User: How does this nanobody sit on its target, a DUF732 domain-containing protein from Mycobacteriaceae?

Target: MMVKKTWTAVLIASAAALTFATPAHADPDSDFARELHTYGIYGQKDFNAWIGKIACKRLDRGVDVTAQDSAKFVSDQLLRGSSTEQAYQFLGAAMNYYCPDKRVLLTQ

Starting design: QLQLVESGGGLVQAGGSMRLSCAASGTIDLDLMGWHRQAPGKQRELVAKIFVLVTTYDDSVKGRFTISRDNTKNTVYLQMNSLKVEDTAVYYCAAGTGFDLSFDYWGQGTQVTVSS

Structure prediction before any mutation:
Amino acid sequence: MMVKKTWTAVLIASAAALTFATPAHADPDSDFARELHTYGIYGQKDFNAWIGKIACKRLDRGVDVTAQDSAKFVSDQLLRGSSTEQAYQFLGAAMNYYCPDKRVLLTQ
Amino acid sequence: QLQLVESGGGLVQAGGSMRLSCAASGTIDLDLMGWHRQAPGKQRELVAKIFVLVTTYDDSVKGRFTISRDNTKNTVYLQMNSLKVEDTAVYYCAAGTGFDLSFDYWGQGTQVTVSS
Repeated sequence: MMVKKTWTAVLIASAAALTFATPAHADPDSDFARELHTYGIYGQKDFNAWIGKIACKRLDRGVDVTAQDSAKFVSDQLLRGSSTEQAYQFLGAAMNYYCPDKRVLLTQ
Repeated sequence: QLQLVESGGGLVQAGGSMRLSCAASGTIDLDLMGWHRQAPGKQRELVAKIFVLVTTYDDSVKGRFTISRDNTKNTVYLQMNSLKVEDTAVYYCAAGTGFDLSFDYWGQGTQVTVSS
């Protein structure tokens, strides 16, 4: 029946789920840690990833409202002597990997 | 592509003030913007930058120059007070994307001349 062949062709074309594989990182926590290293931000990968995810949750829940509030939270988690620039580098990278919808806060 | 257009340069007497402006065209997030200058026979040097909310100044301009930005106009400013003959240079607006503090985009420059 020509209807079955037509349906089969439509179903094959509907395998579009394979075409929507995002260009996602295979392991975003490892990519985040690698990027942080280029900013001179070292430390345990899983701890830094956890802090980045908490920063995103705090923004989502309104605990932190501004980029400045969020950067202060991050700064308190970094090694003593870390710069304010590094706190914003950490925050920006964390937003890119874990909450890209919050990136607008960095450009006010 | 992103374009940076400087304005506000010119001739000013020592002790005077001048404000430079730089408008960025396009829709790219510019987390980093700044001003560099190049005097005749010298290398181009950073004068001031603003990264998100963090400002950084060359020691020779601290207390005299102020960088600021207006994100509603996608514009960065350099307010220059107490100008010295040594501030005479071509001033370049610069910008970068990402968080590595690299300047990837440059304006054509505007001449600032401070006469004694």

Model: It covers a largely helical patch. With each chain numbered sequentially, the binder's CDR2 residues Phe51, Val52, Leu53 and Val54 gather around target Tyr88, while Phe99 in CDR3 lies against target Tyr39, Gln89, Gly92, Arg103 and Leu106. Salt bridges join binder Lys49 to target Glu85 and binder Asp31 to target Arg103. The framework's Asn71 hydrogen-bonds to the backbone of target Thr107.

All structures and effects on binding here are computed, not measured.

User: Where does the mutant with Asp29 to Pro and Asp100 to Gly land relative to the starting binder?

Model: Far above it in the predictions, so both replacements are kept. In CDR1, Asp29 only grazes target Arg103 and Thr107, and proline grazes just Thr107. In CDR3, position 100 stays at the fringe of target Tyr39 and Gln89. The gains appear elsewhere: binder Phe51 reaches target Glu85, and binder Phe99 reaches target Ala93. Rigid proline or flexible glycine may help the loops settle.

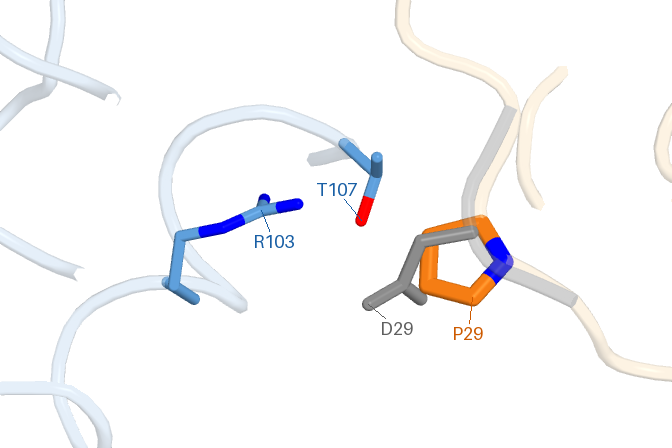
Asp29 to Pro, with the old side chain gray, the new one orange, and target Arg103 and Thr107 blue. These views use one predicted model apiece and draw its polar contacts as dashes; the description keeps to bonds found in a majority of the models.

User: Is Pro29 to Gln with Gly100 to Tyr neutral as far as binding goes?

Model: No, it is predicted to be detrimental, and neither is kept. Gln29 rests against target Thr107 and Tyr100 against target Tyr39, where the old residues hardly make contact, but binder Phe99 loses target Ala93. Closer contact at the edges may come at the expense of loop shape.

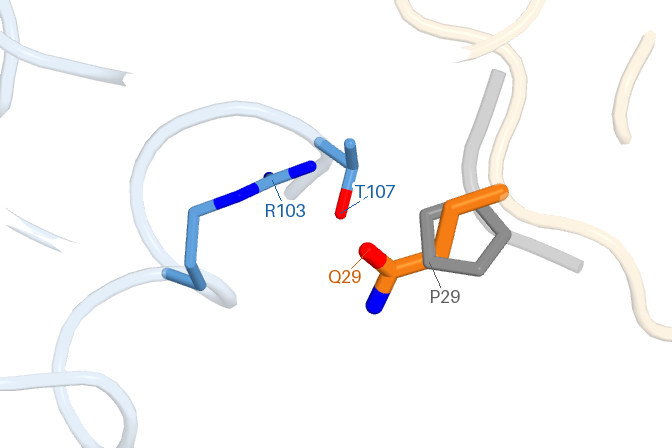
Pro29 to Gln, shown with target Arg103 and Thr107.

User: Characterise the binding outcome of Asp31 to Pro with Val52 to Ile.

Model: Improved predicted binding, making this the best design so far. Ile52 keeps valine's contacts with target Tyr88 and Leu106, and its extra carbon may fill that hydrophobic space better. Pro31 gives up the salt bridge to target Arg103 and only skims Thr107, while binder Phe99 loses target Ala93 and Arg103. That bridge appears dispensable, though neither replacement can be credited alone.

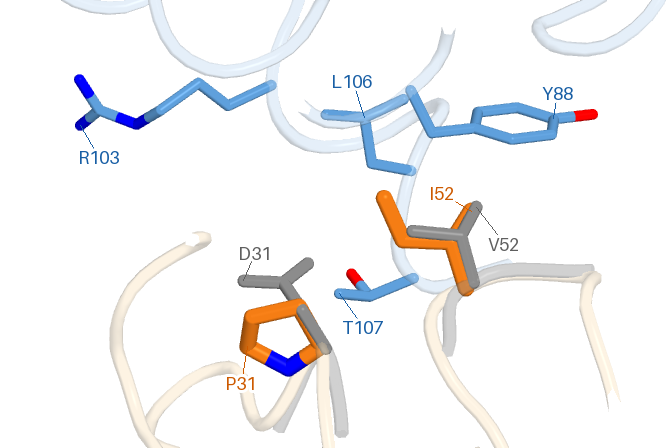
Val52 to Ile and Asp31 to Pro, with target Tyr88, Arg103, Leu106 and Thr107.

User: Say whether Ile52 to Phe with Leu101 to Lys hurts or helps.

Model: It hurts predicted binding badly, and both are dropped. Ile52 normally nestles against target Tyr88 and Leu106, while Leu101 in CDR3 brushes target Glu85 and Gln89. The mutant cannot be placed reliably, so its contacts are unknown. A ring may be too bulky at 52, but the new charge could also matter.

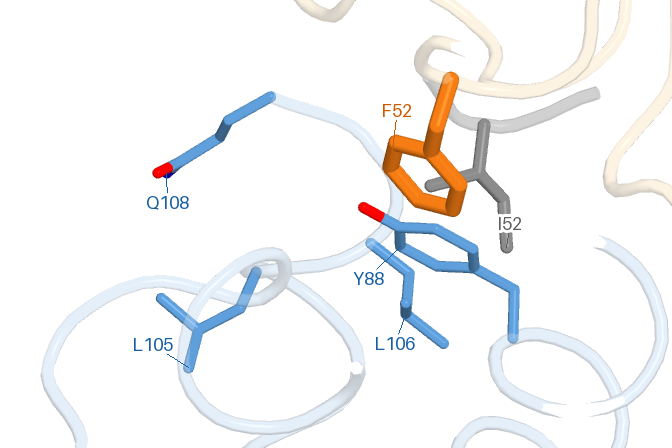
Ile52 to Phe, shown with target Tyr88, Leu105, Leu106 and Gln108.

User: Quick check on Lys49 to His with Gly100 to Ile: gain, loss, or wash?

Model: A large predicted loss, so neither stays. Histidine, shorter than lysine and mostly uncharged, loses the salt bridge to target Glu85, a plausible cost. Ile100 now leans on target Tyr39, binder Pro29 meets target Thr107, and binder Thr56 hydrogen-bonds to target Glu85, but these additions do not compensate.

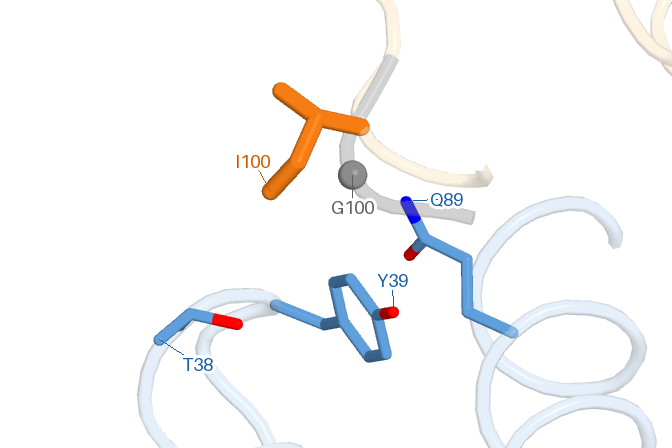
Gly100 to Ile, shown with target Thr38, Tyr39 and Gln89.

User: Where does Val54 to Arg with Thr56 to Tyr land relative to the best design so far?

Model: Far below it, with no dependable modelled placement, and it is set aside. Val54 fits against target Thr84, Glu85 and Tyr88, and Thr56, also in CDR2, lies at the edge of that glutamate. Arginine might seem a natural partner for an acid, but these larger side chains may crowd the helix.

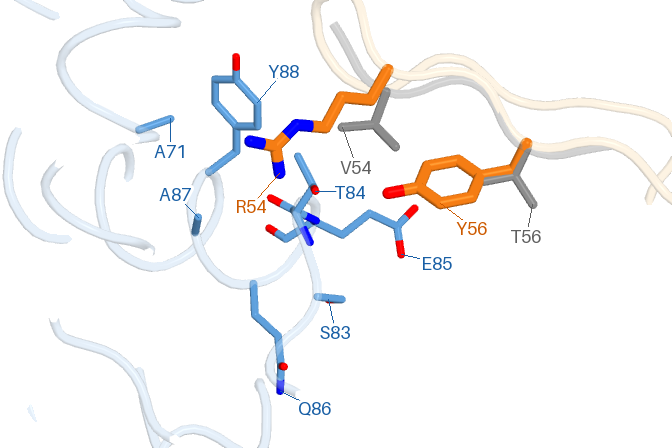
Val54 to Arg and Thr56 to Tyr, overlaid on the earlier design's pose, with target residues including Thr84, Glu85 and Tyr88.

User: Is Leu53 to Ala with Phe99 to Leu a neutral change?

Model: Yes, roughly neutral in the predictions, so the best design so far stands. Ala53 retains leucine's contacts with target Gln68 and Tyr88, suggesting that a long side chain is unnecessary there. Leu99 keeps target Tyr39, Gly92 and the backbone hydrogen bond to Gln89, while trading Leu106 for Ala93. An aliphatic residue seems workable at 99, although opposing effects could be cancelling.

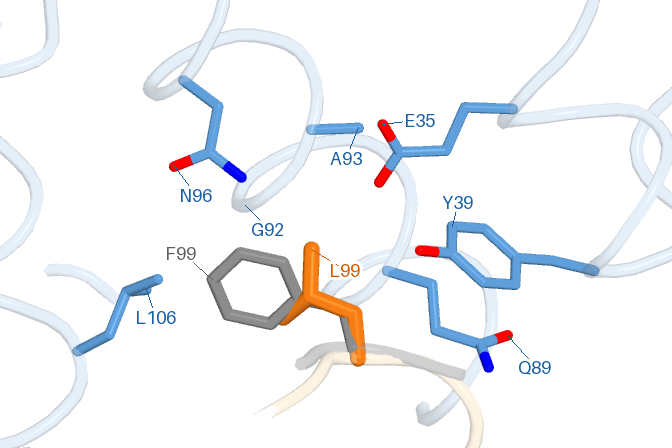
Phe99 to Leu, with target residues including Tyr39, Gln89, Gly92, Ala93 and Leu106.

User: Characterise the outcome of Phe51 to Tyr with Gly100 to Leu.

Model: Severely impaired predicted binding, and neither is retained. Phe51 lies against target Glu85, Tyr88 and Gln89, while Gly100 scarcely meets target Tyr39 and Gln89. The added hydroxyl may be hard to accommodate, or leucine may distort CDR3, but the mutant's position is too uncertain to tell.

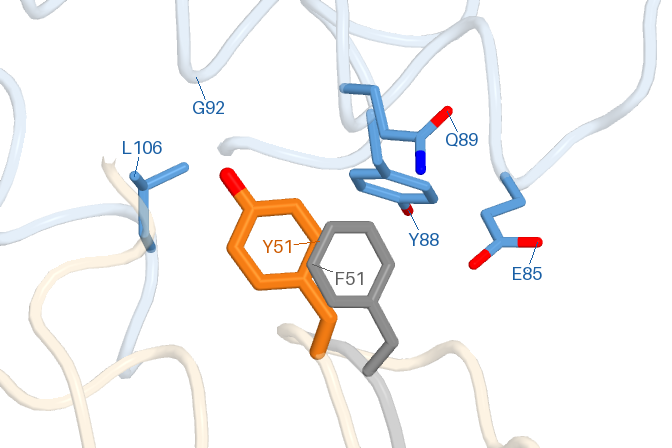
Phe51 to Tyr, shown with target Glu85, Tyr88, Gln89, Gly92 and Leu106.

User: Does Leu30 to Val with Ile52 to Leu hurt or help?

Model: It hurts predicted binding and is dropped. Val30 loses leucine's faint contact with target Thr107, while Leu52 still meets target Tyr88 and Leu106. Binder Pro29 and Leu101 gain contact with target Thr107 and Glu85, respectively, but binder Phe99 loses target Leu106. Leucine and isoleucine are isomers, so branching may matter at 52 as well as size.

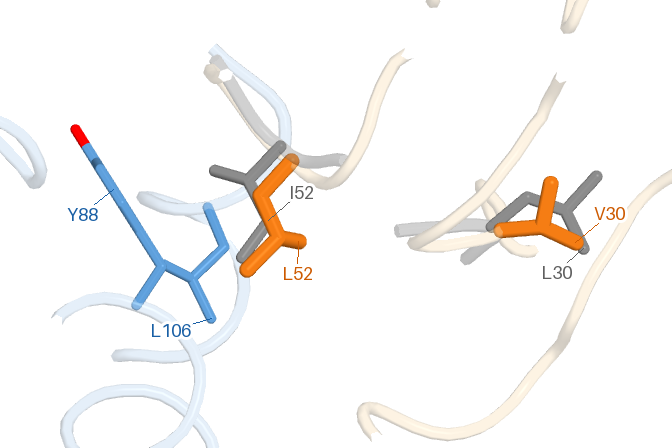
Ile52 to Leu and Leu30 to Val, with target Tyr88 and Leu106.

User: Pro31 to Met with Ile52 to Trp: gain, loss, or wash?

Model: A heavy predicted loss, so both are discarded. No trustworthy complex emerges. Since Pro31 only skims target Thr107, whereas Ile52 sits against target Tyr88 and Leu106, the bulky tryptophan is the likelier cause, consistent with the earlier phenylalanine mutant.

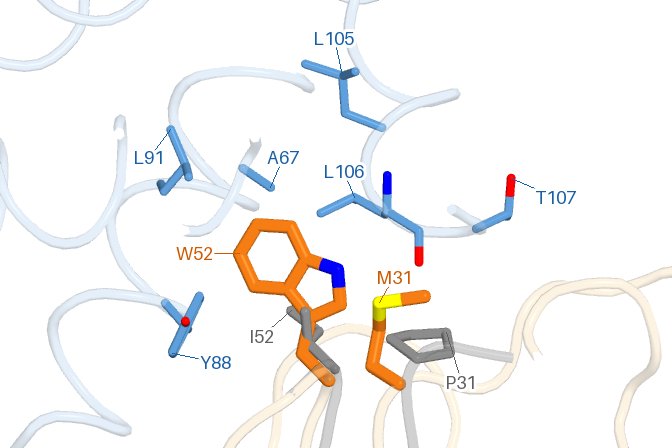
Ile52 to Trp and Pro31 to Met, with target residues including Tyr88, Leu106 and Thr107.

User: Where does Pro31 to Ser with Gly100 to Tyr land against the best design so far?

Model: Below it in the predictions, so nothing carries forward. Ser31 has no lasting contact, where proline brushes target Thr107. Tyr100 outreaches glycine, resting on target Tyr39 and hydrogen-bonding to Thr38, and binder Leu101 gains target Glu85. These contacts do not explain the decline; the backbone preferences of proline and glycine might.

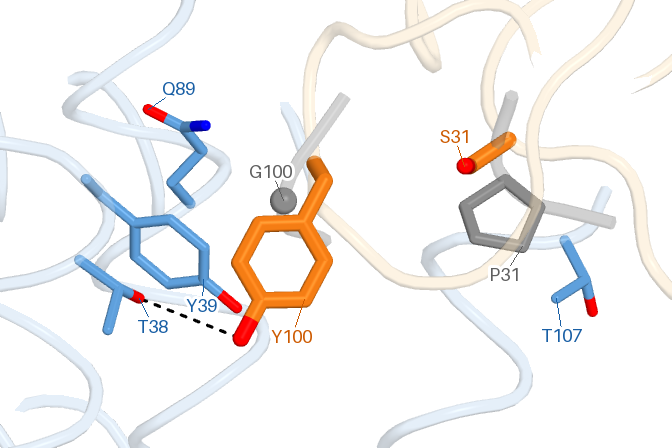
Gly100 to Tyr and Pro31 to Ser, with target Thr38, Tyr39, Gln89 and Thr107.

User: Is Lys49 to Arg with Ile52 to Thr neutral for binding?

Model: No, it is predicted to be strongly detrimental and is not kept. Arg49 preserves the salt bridge to target Glu85, and Thr52 still contacts target Tyr88 and Leu106, but binder Phe99 loses target Tyr39. Threonine's hydroxyl may suit that hydrophobic spot poorly, or the larger arginine may shift the binder.

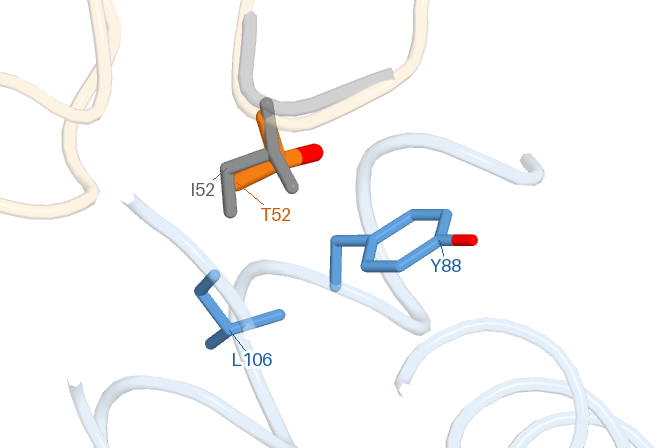
Ile52 to Thr, shown with target Tyr88 and Leu106.

User: Characterise the outcome of Val54 to Asn with Gly100 to Trp.

Model: Greatly impaired predicted binding, with no reliable arrangement on the target, so neither stays. Asparagine puts a polar amide where valine meets target Thr84, Glu85 and Tyr88. Tryptophan adds great bulk where glycine just skirts target Tyr39 and Gln89. Either could be responsible.

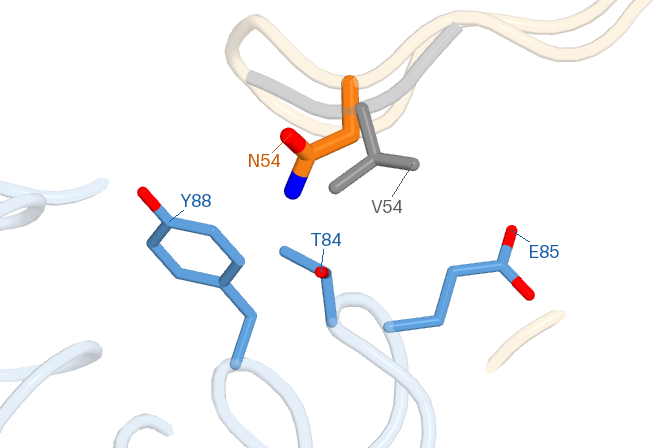
Val54 to Asn, overlaid on the earlier design's pose, with target Thr84, Glu85 and Tyr88.

User: Say whether Pro31 to Tyr with Leu53 to Gly hurts or helps.

Model: It helps predicted binding, and this becomes the best design so far. Tyr31 lies against target Leu106 and Thr107, where proline only grazes the threonine. Gly53 largely withdraws from target Gln68 and Tyr88. The ring may usefully cover hydrophobic surface, and glycine may relax the CDR2 turn. Their shares cannot be separated, but bulk at 53 again looks unnecessary.

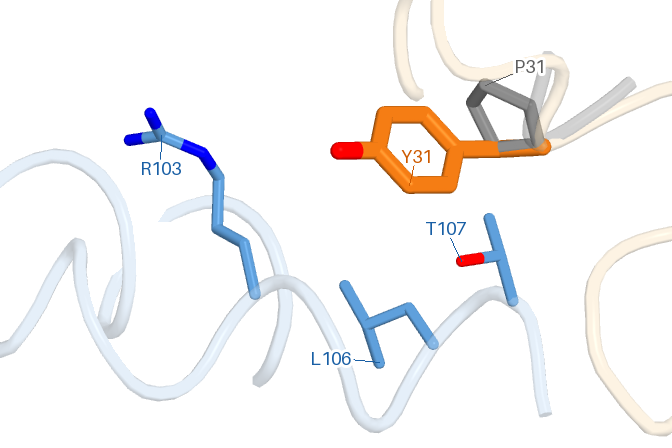
Pro31 to Tyr, shown with target Arg103, Leu106 and Thr107.

User: Quick check on Phe51 to Tyr with Gly100 to Ala: gain, loss, or wash?

Model: A large predicted loss, and both are dropped. Tyr51 keeps the ring's contacts with target Glu85, Tyr88 and Gln89, and Ala100 stays as peripheral as glycine. However, binder Lys49 loses its salt bridge, while binder Leu101 settles against target Glu85 and Gln89. Just an added hydroxyl and methyl may be enough to disturb the arrangement around that glutamate.

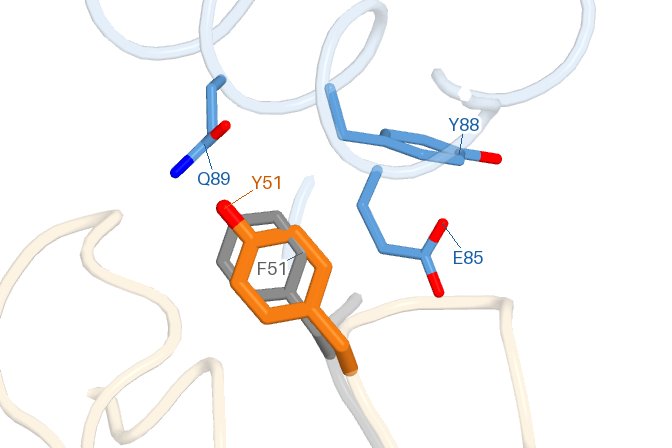
Phe51 to Tyr, shown with target Glu85, Tyr88 and Gln89.

User: Where does Phe51 to Arg with Ile52 to Trp land relative to the best design so far?

Model: Far below it, without a credible predicted complex, and it is set aside. Phe51 and Ile52 together cover target Glu85, Tyr88, Gln89 and Leu106. Introducing a charge and a much larger ring probably disrupts this hydrophobic centre of the interface.

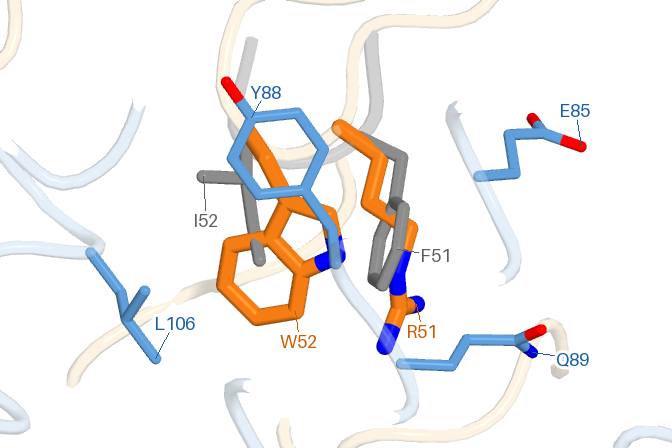
Ile52 to Trp and Phe51 to Arg, overlaid on the earlier design's pose, with target Glu85, Tyr88, Gln89 and Leu106.

User: Is Ile52 to His with Thr56 to Lys a neutral change?

Model: No, it is predicted to be very detrimental, so neither is adopted. The placement is too uncertain to show whether Lys56 pairs with target Glu85, which threonine only brushes. Histidine brings both a ring and polarity to the spot beside target Tyr88 and Leu106, and each feature accompanies losses in earlier mutants at 52.

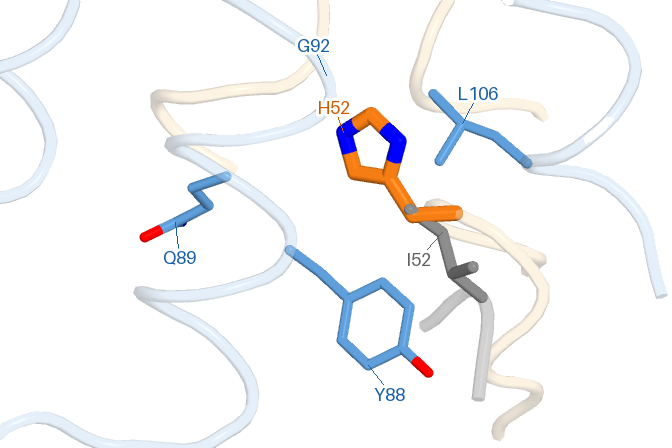
Ile52 to His, shown with target Tyr88, Gln89, Gly92 and Leu106.

User: Characterise the outcome of Val54 to Glu with Leu101 to Val.

Model: Sharply impaired predicted binding, and both are discarded. Glu54 contacts target Ser83 and Thr84, hydrogen-bonding to Thr84 and to the backbone of Thr84 and Glu85, but loses valine's contact with Tyr88. Val101 moves in from the margin onto target Tyr88 and Gln89, while binder Phe99 stops resting against that glutamine. The hydrogen bonds may not repay the cost of placing an acid near target Glu85.

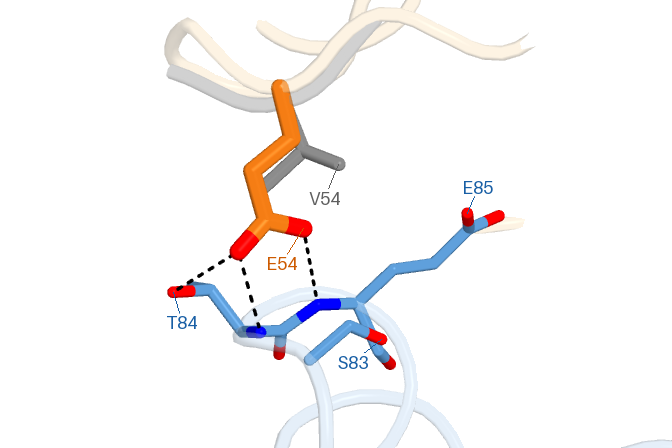
Val54 to Glu, with the old binder overlaid on the new pose, alongside target Ser83, Thr84 and Glu85.

User: Does Phe99 to Tyr with Leu101 to Asn hurt or help?

Model: It hurts predicted binding, so neither is kept. Tyr99 retains phenylalanine's contacts, adds target Ala93 and Asn96, and hydrogen-bonds to Asn96 and the backbone of Gly92. Asn101 hydrogen-bonds to target Glu85, which leucine only grazes, while binder Val54 loses contact with that residue. The new polar groups may give up more in leaving water than they recover at the interface.

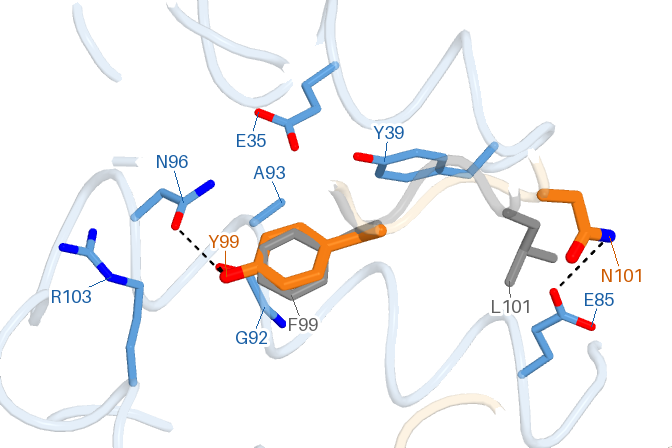
Phe99 to Tyr and Leu101 to Asn, with target residues including Tyr39, Glu85, Gly92, Ala93 and Asn96.

User: Which design is best overall?

Model: The one that differs from the start by Asp29 to Pro, Asp31 to Tyr, Val52 to Ile, Leu53 to Gly and Asp100 to Gly. It is predicted to be far better than the starting design, with a confidently modelled interface.

Final design: QLQLVESGGGLVQAGGSMRLSCAASGTIPLYLMGWHRQAPGKQRELVAKIFIGVTTYDDSVKGRFTISRDNTKNTVYLQMNSLKVEDTAVYYCAAGTGFGLSFDYWGQGTQVTVSS

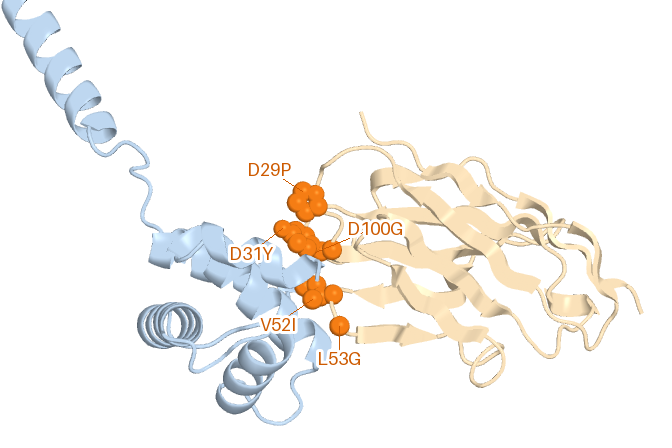
The whole final complex, with the target pale blue, the binder pale orange, and side chains that differ from the start as orange spheres.

User: What does this target want from a binder?

Model: The predictions favor a closely fitted hydrophobic CDR2 around target Tyr88, made of binder Phe51, Ile52 and Val54, with binder Lys49 alongside pairing with target Glu85. They also favor a hydrophobic side chain at binder position 99, phenylalanine or perhaps leucine, against target Tyr39 and Gly92, with its backbone hydrogen-bonded to target Gln89. Binder Tyr31 covers target Leu106 and Thr107, and binder Asn71 hydrogen-bonds to the backbone of target Thr107 and Gln108. The binder's Pro29, Gly53 and Gly100 make little contact and may serve loop shape.

Because the replacements come in pairs, preferences at single positions are inferences. On the binder, the predictions argue against rings or polar groups at 52, charged or polar residues at 54, tyrosine or arginine at 51, losing the salt bridge at 49, and adding a side chain at 100. They favor preserving the snug hydrophobic centre over collecting extra hydrogen bonds around it.